Engineer: The target is a nuclear transport factor 2 family protein from a Solirubrobacterales bacterium: MSGTEIVMPEIGNNSPRQAWLRDFNIAFIEGEIDRTLGFVAEDITWELVGEGTIEGREGMRAWLQSMAGKTARKVEFHHFITHGRTAAVNGSYEMESGSKFEFCDIYEFTSAASDSPIVNYTSYVVRIQKEE

The starting nanobody, numbered sequentially along its chain, is: QVQLVESGGALVQPGGSLRLSCAASGFTSGPLVMRWYRQAPGKEREWVAGMEKLFGEISYEDSVKGRFTISRDDARNTVYLQMNSLKPEDTAVYYCNVISAREYWGQGTQVTVSS

Predicted starting complex, target first:
């Protein structure tokens, strides 16, 4: 269990994919490794645009283990937008060091089913305030 | 295909400095997580320093803070560990570790701090 403060927008009862993504993001932030991996395809690709890529469920497992539940002080989610086999989620996060970021994550799923796993996960991250 | 090759380990006197390098090859894109570990004789391998790109975090084990600096040359896909003010307790085999499709380890480079 992490000490991360998580701020979520209201997600309506008629938005099952958005609720699914909320659950994924909470599991990810809280470092619940097996639960997080249950949301992703075996051959998932996670790209941090301009920086690098984590490949496969096993690569993601290794990353989650390396972060050991100490990722951010606060994560605030702004929007969950879903359409068919794609989704976008944006927000901001702040590290214990005081560094602040805005992000937009793009998801592609294996199908349009509301519980199909993530096969492509693309993160655009912009630093807002530099640590001094 | 993926290879991590550490270099720069040497015998050095207390108070001295060394720079370790870890050259990474065989990646289709750069890894997001890079770490240094060390293993002293008769002890378990321990984490020393790490950097990761999602949160921009650079972190150090308490006993090396202020003395060691991890850095990266993205163009050469190489990770460095600058070690200053070396102490006898820093004597160990130092290992490079990266995470991409999976976790990869180098073979290690020996650092010995002795008068």
């Amino acid at each position: 269990m992490s000490g991360t403060e998580i701020v979520m927008p209201e997600i309506g009862n008629n938005s099952p994919r958005q609720a699914w993504l909320r659950d994924f993001n909470i599991a990810f932030i809280e470092g619940e490794i097996d639960r997080t991996l249950g949301f992703v395809a075996e051959d998932i690709t996670w790209e941090l645009v301009g920086e690098g890529t984590i490949e496969g469920r096993e690569g993601m497992r290794a990353w989650l283990q390396s972060m050991a539940g100490k990722t951010a002080r606060k994560v605030e989610f702004h929007h969950f937008i879903t359409h068919g086999r794609t989704a976008a989620v944006n927000g901001s996060y702040e590290m214990e060091s005081g560094s602040k970021f805005e992000f937009c994550d793009i998801y592609e799923f294996t199908s349009a089913a509301s519980d199909s796993p993530i096969v492509n996960y693309t993160s655009y991250v912009v630093r807002i305030q530099k640590e001094e | 295909q993926v290879q991590l090759v550490e270099s720069g380990g040497a015998l050095v006197q207390p108070g001295g400095s060394l720079r370790l390098s870890c050259a990474a090859s065989g990646f289709t894109s750069g890894p997001l997580v890079m770490r240094w570990y060390r293993q002293a004789p008769g002890k378990e391998r321990e984490w020393v320093a790490g950097m990761e790109k999602l949160f921009g975090e650079i972190s150090y084990e308490d006993s090396v803070k202020g003395r060691f600096t991890i850095s990266r040359d993205d163009a050469r896909n190489t990770v460095y560990l600058q070690m200053n003010s070396l102490k006898p307790e820093d004597t160990a085999v130092y290992y490079c570790n990266v995470i991409s499709a999976r976790e990869y380890w180098g073979q290690g480079t020996q650092v010995t701090v002795s008068s």

How does it sit?

Analyst: Binder Leu32 in CDR1 and Leu54 and Phe55 in CDR2 cover a hydrophobic target patch including Trp46, Leu48, Trp63, Met67 and Tyr93. Binder Lys53 pairs with target Glu51, and CDR3 reaches the helix carrying Ala62. All structures and binding changes here are computed, with no measurement to confirm them.

Engineer: What do the binder mutations Gly30→Ala, Arg35→Glu and Ser100→Glu do? Arg35 rests on target Ser66; the others graze the Thr53 strand.

Analyst: The design ranks far worse, with no reliable pose. Added negative charge may suit this acidic surface poorly.

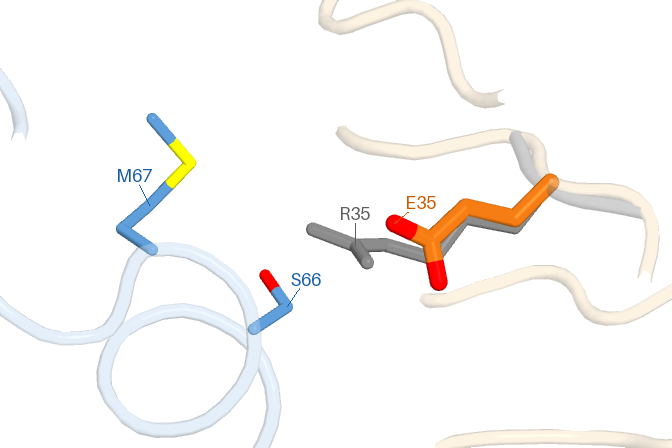
Arg35→Glu overlaid on the starting pose near target Ser66 and Met67, with old side chains gray, new ones orange and target residues blue. Dashes in these pictures mark polar contacts in a single prediction; some don't hold up in repeat predictions, and the text doesn't count them.

Engineer: And Ser29→Asp with Leu32→Ile? Ser29 brushes target Gly52 and Thr53; Leu32 touches Trp46, Leu48 and that strand.

Analyst: It ranks about level, so the start remains the incumbent. Asp29 meets target Gly52, while Ile32 loses only Trp46, suggesting that contact is dispensable.

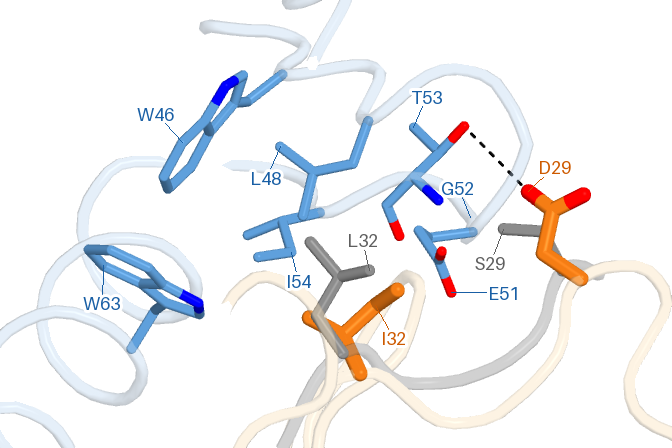
Leu32→Ile and Ser29→Asp near target Trp46, Leu48 and Gly52.

Engineer: What about Lys53→Arg and Gly56→Arg in CDR2? Lys53 salt-bridges target Glu51; Gly56 hardly reaches Arg127.

Analyst: The modelled interaction gets stronger, and both carry forward. Both arginines pair with target Glu51, and Arg56 also contacts Phe101 and hydrogen-bonds to Val125's backbone. That reach plausibly outweighs repulsion from target Arg127.

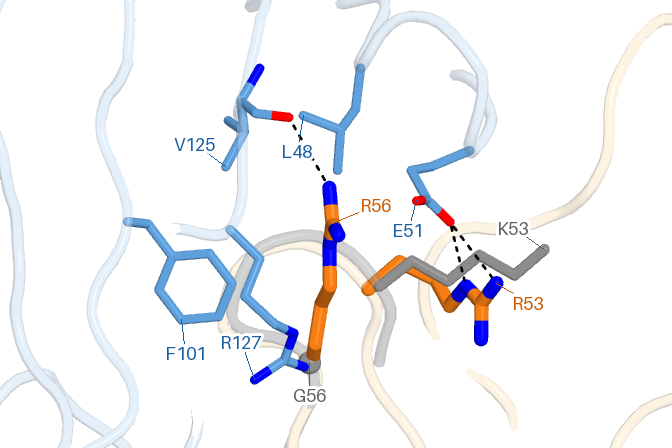
Gly56→Arg and Lys53→Arg near target Glu51, Phe101, Val125 and Arg127.

Engineer: Leu32→Thr, Phe55→Tyr and Glu57→Tyr? Leu32 covers target Trp46 and Leu48, Phe55 touches Met67, Tyr93 and Met95, and Glu57 meets Met95.

Analyst: This scores far below the incumbent, without a dependable pose. Hydroxyls may be costly on the hydrophobic patch.

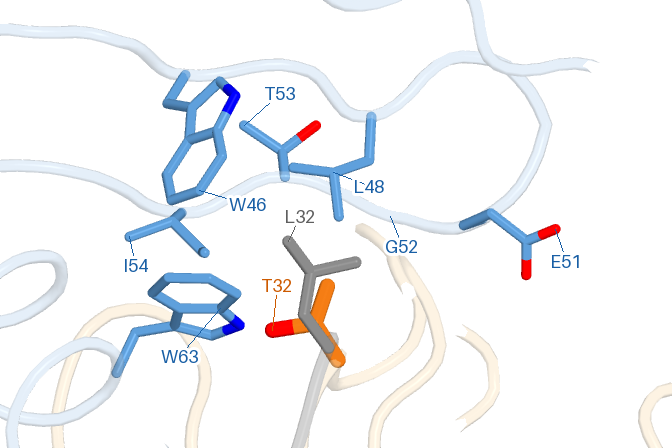
Leu32→Thr near target Trp46, Leu48 and Ile54.

Engineer: Ser29→Thr, Ile99→Leu and Ala101→Leu? Ser29 hydrogen-bonds to target Thr53, Ile99 lies against Ala62 and Trp63, and Ala101 bonds backbone to backbone with Gly59.

Analyst: By the model, it is much less likely to bind. No clear pose emerges; perhaps the leucines crowd the target helix.

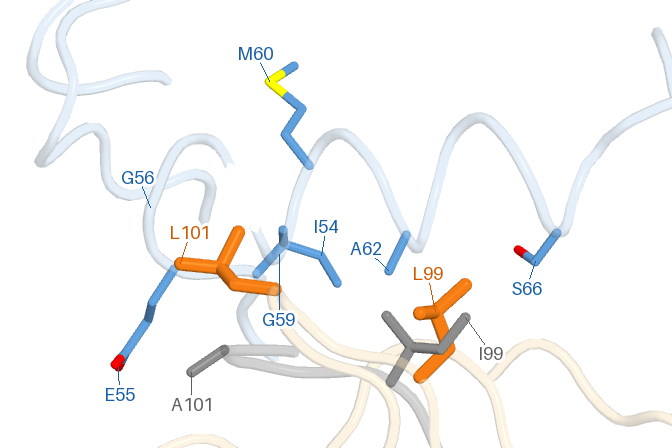
Ala101→Leu and Ile99→Leu overlaid on the incumbent's pose near target Gly59 and Ala62.

Engineer: Arg35→Met with Arg102→Tyr? These arginines skim the target helix, at Ser66 and at Gly59 and Ala62 respectively.

Analyst: It ranks far worse, and its placement is uncertain. Such light contacts don't explain that, though losing positive charge might.

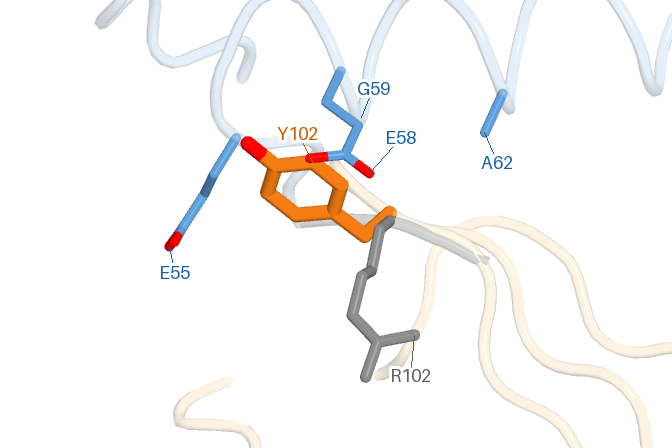
Arg102→Tyr overlaid on the incumbent's pose near target Glu55, Glu58 and Ala62.

Engineer: Arg56→Ser and Ile99→Val? Arg56 engages target Glu51, Phe101 and Val125; Ile99 touches Ala62 and Trp63.

Analyst: The predicted interaction weakens sharply. Val99 keeps both partners, but Ser56 retains only target Phe101, making arginine's lost polar bonds the likelier cause.

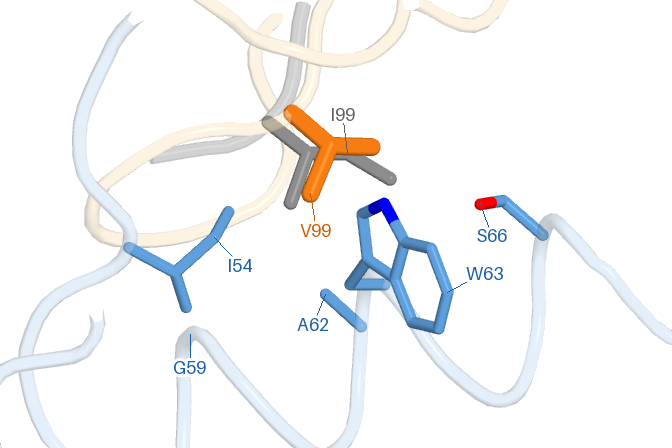
Ile99→Val near target Ala62 and Trp63.

Engineer: Glu57→Phe and Ser59→Glu in CDR2? Glu57 touches target Met95, and Ser59 hydrogen-bonds to Lys70.

Analyst: This ranks better and becomes the incumbent. Phe57 spans target Met67, Lys70 and Met95, while Glu59 salt-bridges Lys70. A ring against methionines and an acid beside lysine could both help.

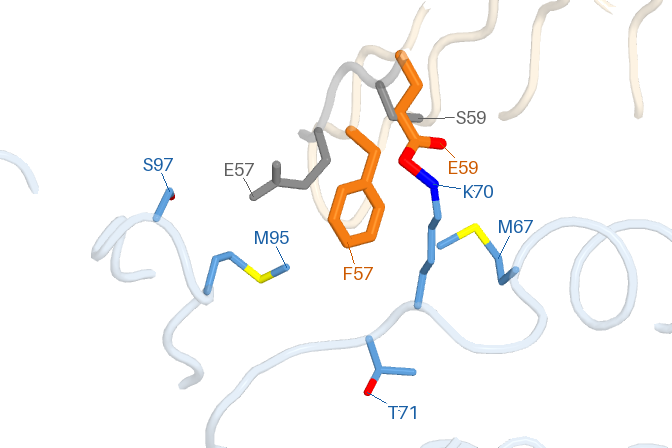
Glu57→Phe and Ser59→Glu near target Met67, Lys70 and Met95.

Engineer: Leu32→Ile with Arg56→Glu? Leu32 contacts target Trp46, Leu48 and the Glu51 strand; Arg56 pairs with Glu51 near Arg127.

Analyst: It scores far below the incumbent. Glu56 pairs with target Arg127 but abandons Glu51, and Ile32 loses Trp46, Leu48 and Glu51. Since Ile32 was tolerated earlier, the charge reversal looks more suspect.

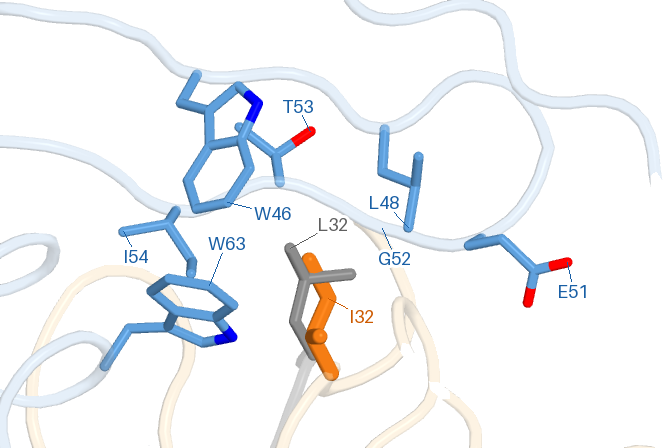
Leu32→Ile near target Trp46, Leu48 and Glu51.

Engineer: Gly30→Ser, Leu32→Ile and Glu59→Phe? Gly30 bonds to target Thr53's backbone, Leu32 sits as before, and Glu59 pairs with Lys70.

Analyst: Modelled binding is much weaker. Ser30 loses the backbone bond, Ile32 leaves target Trp46 and Glu51, and Phe59 touches Lys70 without a salt bridge. Any of these could contribute.

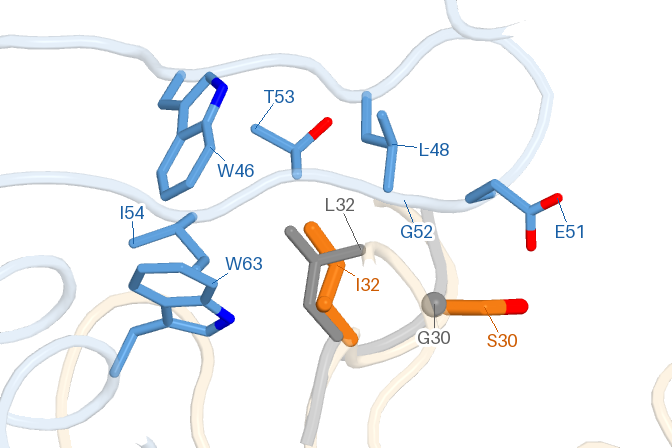
Leu32→Ile and Gly30→Ser near target Trp46, Glu51 and Thr53.

Engineer: Arg35→Tyr, Arg53→Ser and Ser100→Arg? Arg35 grazes target Ser66, Arg53 pairs with Glu51, and Ser100 bonds to Glu55's backbone.

Analyst: The design ranks far worse and has no trustworthy pose. Serine cannot replace the salt bridge, and Arg100 may crowd the target strand.

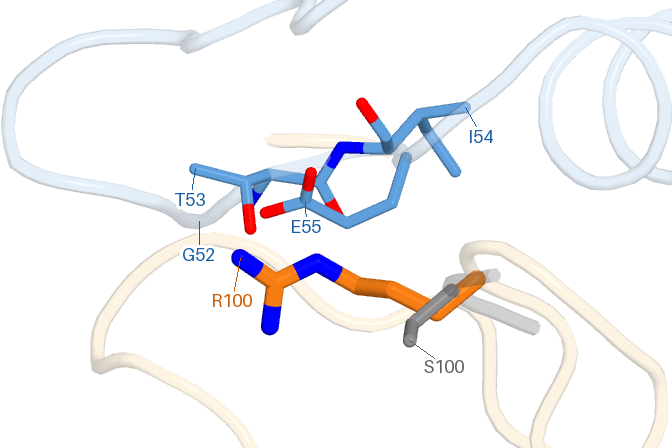
Ser100→Arg overlaid on the incumbent's pose near target Thr53 and Glu55.

Engineer: Reverting with Arg53→Lys and Arg56→Gly? Both arginines pair with target Glu51, and Arg56 touches Phe101.

Analyst: It becomes far less likely to bind, by the model. Lys53 touches target Glu51 without pairing, and Gly56 holds no lasting contact. Losing both salt bridges probably matters.

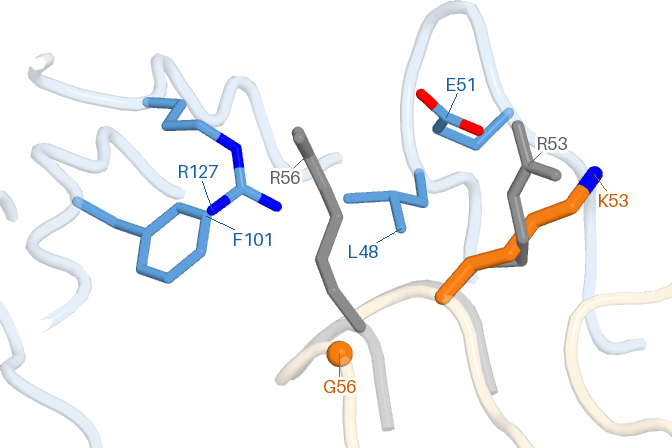
Arg53→Lys and Arg56→Gly near target Glu51, Phe101 and Arg127.

Engineer: Pro31→Leu, Arg53→Lys and Leu54→Ile? Pro31 skims target Glu51 and Thr53, Arg53 pairs with Glu51, and Leu54 contacts Phe28, Trp46, Leu48, Trp63 and Tyr93.

Analyst: This scores above the incumbent, and all three stay. Leu31 has no stable contact, Lys53 keeps the salt bridge, and Ile54 touches target Leu48, Glu51 and Val125. Binder Phe55 gains target Trp63 and Phe101, and binder Val33 gains Ser66. Repacking may explain the gain, though no mutation is isolated.

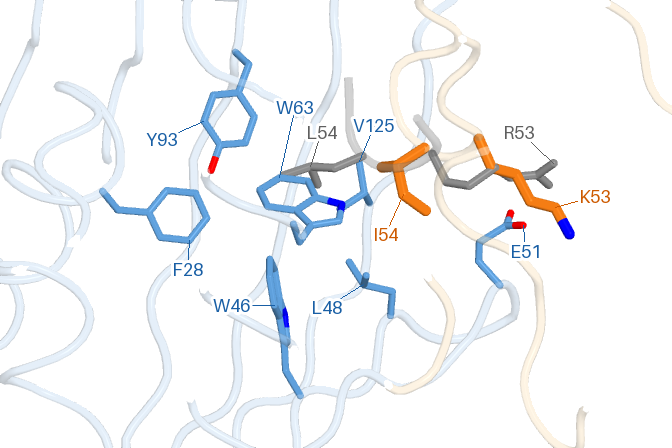
Leu54→Ile and Arg53→Lys near target Leu48, Glu51, Trp63 and Val125.

Engineer: Val33→Leu and Phe57→Leu? Val33 meets target Ser66; Phe57 spans Met67, Lys70 and Met95.

Analyst: It ranks far worse. Leu33 adds target Trp63, while Leu57 keeps only Lys70. The bulkier Leu33 may shift the binder.

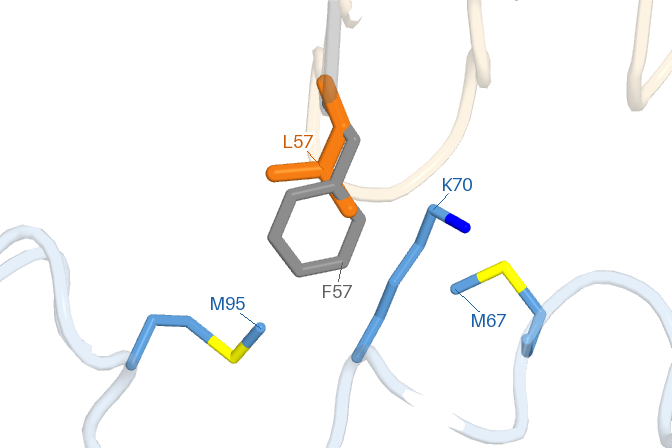
Phe57→Leu near target Met67, Lys70 and Met95.

Engineer: Phe57→Leu with Ile54→Thr instead? Phe57 sits as before; Ile54 touches target Leu48, Glu51 and Val125.

Analyst: Predicted binding is essentially unchanged, and the incumbent stays. Thr54 retains only target Val125, but Leu57 keeps all three partners. Leucine can evidently serve here, which casts suspicion on Leu33 in the previous design.

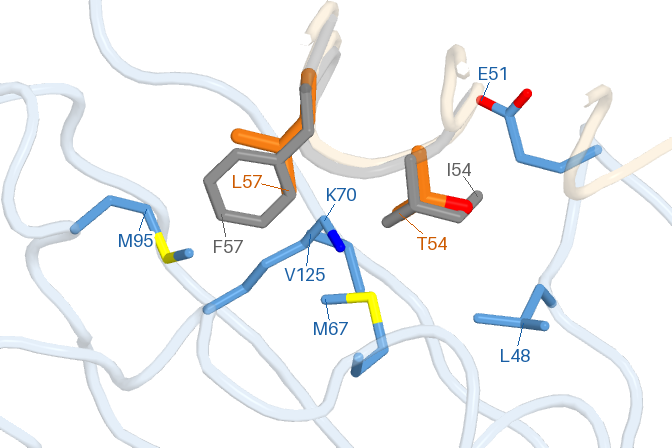
Ile54→Thr and Phe57→Leu near target Val125, Met67 and Met95.

Engineer: Ser29→Lys, Arg56→Asp and Ala101→Leu? Ser29 bonds to target Thr53's backbone, Arg56 now lies against Arg127, and Ala101 makes backbone bonds with Thr53 and Glu55.

Analyst: This scores far below the incumbent. Lys29 trades its bond for packing, Asp56 pairs with target Arg127, and Leu101 keeps its backbone bonds. Binder Phe55 swaps target Phe101 for Met95. These contacts leave the drop largely unexplained.

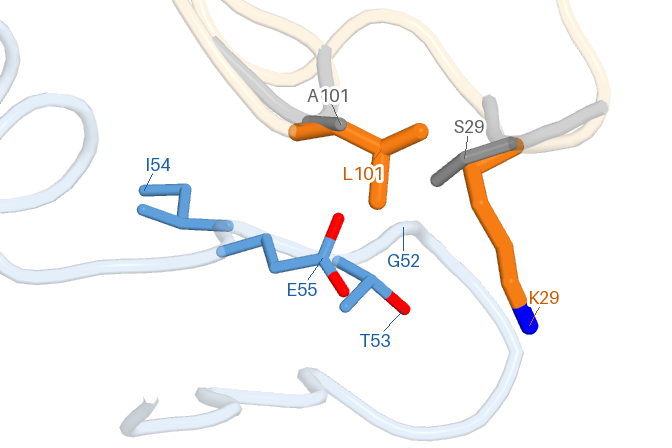
Ala101→Leu and Ser29→Lys near target Thr53 and Glu55.

Engineer: Glu52→Gly, Phe55→Ile and Phe57→Asn? All three touch target Met67; Phe55 also meets Trp63, Tyr93 and Phe101, and Phe57 meets Lys70 and Met95.

Analyst: It ranks far worse, with no convincing pose. Removing both rings probably strips too much hydrophobic cover.

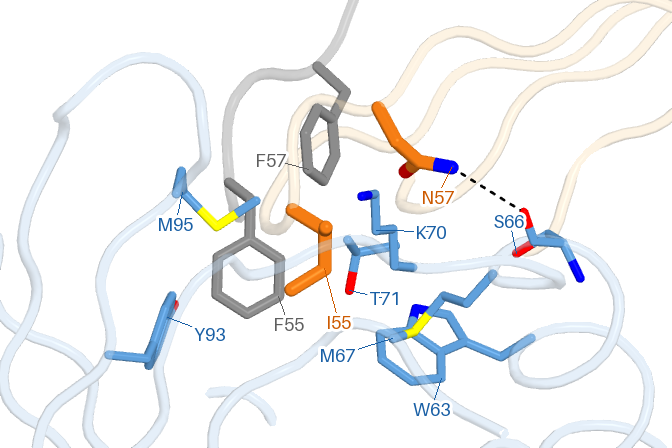
Phe55→Ile and Phe57→Asn near target Trp63, Met67 and Tyr93.

Engineer: Ile54→Leu, Arg56→Gly and Phe57→Glu? Ile54 touches target Leu48, Glu51 and Val125, Arg56 meets Arg127, and Phe57 covers both methionines and Lys70.

Analyst: The modelled interaction gets much weaker. Leu54 keeps only target Val125, Gly56 lacks a steady partner, and Glu57 hydrogen-bonds to Ser97 instead. That bond seems poor compensation for the lost packing.

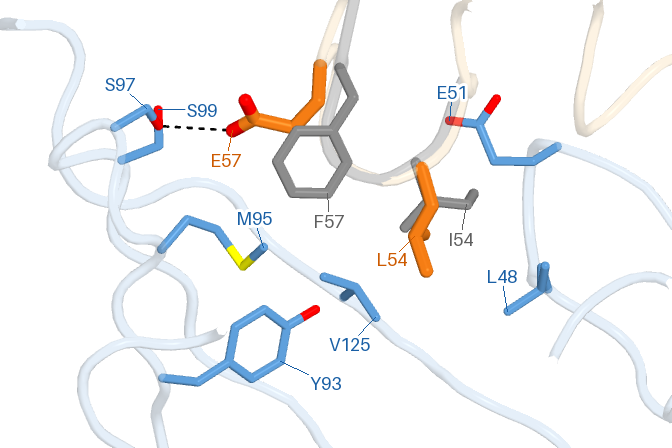
Ile54→Leu and Phe57→Glu near target Met95, Ser97 and Val125.

Engineer: Which design is best overall?

Analyst: The one combining Pro31→Leu, Leu54→Ile, Gly56→Arg, Glu57→Phe and Ser59→Glu. It ranks far better than the start, with a confidently predicted interface: QVQLVESGGALVQPGGSLRLSCAASGFTSGLLVMRWYRQAPGKEREWVAGMEKIFRFIEYEDSVKGRFTISRDDARNTVYLQMNSLKPEDTAVYYCNVISAREYWGQGTQVTVSS

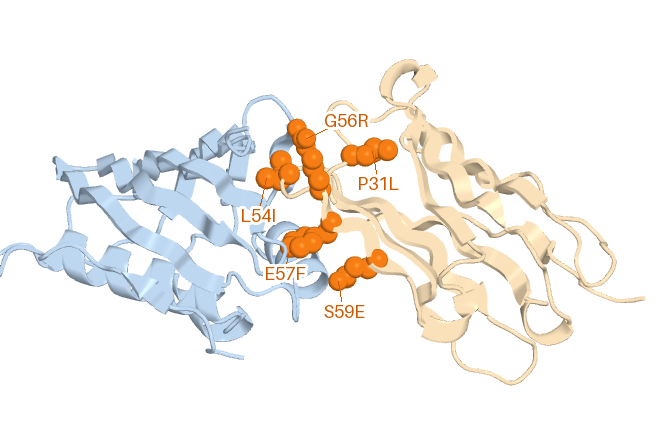
The final complex, with the target pale blue, the binder pale orange and side chains that differ from the start as orange spheres.

Engineer: What does this target want from a binder?

Analyst: The predictions favor hydrophobic cover, mainly from CDR2: binder Phe55 on target Trp63, Met67, Tyr93 and Phe101, and phenylalanine or possibly leucine at 57 on the methionines. Binder Leu32 and Ile54 cover target Leu48, though 54 can accept threonine. Binder Ile99 meets the helix, and Ala101 bonds to the strand backbone.

They also favor lysine or arginine at binder 53 for target Glu51, glutamate at 59 for target Lys70, and arginine at 56, although its final contacts don't explain why. They disfavor small or acidic residues at 56, even those pairing with target Arg127. Designs replacing binder Arg35 or Phe55, or enlarging Gly30, Val33, Ser100 or Ala101, also rank far worse, but always alongside other mutations, so those cautions are tentative.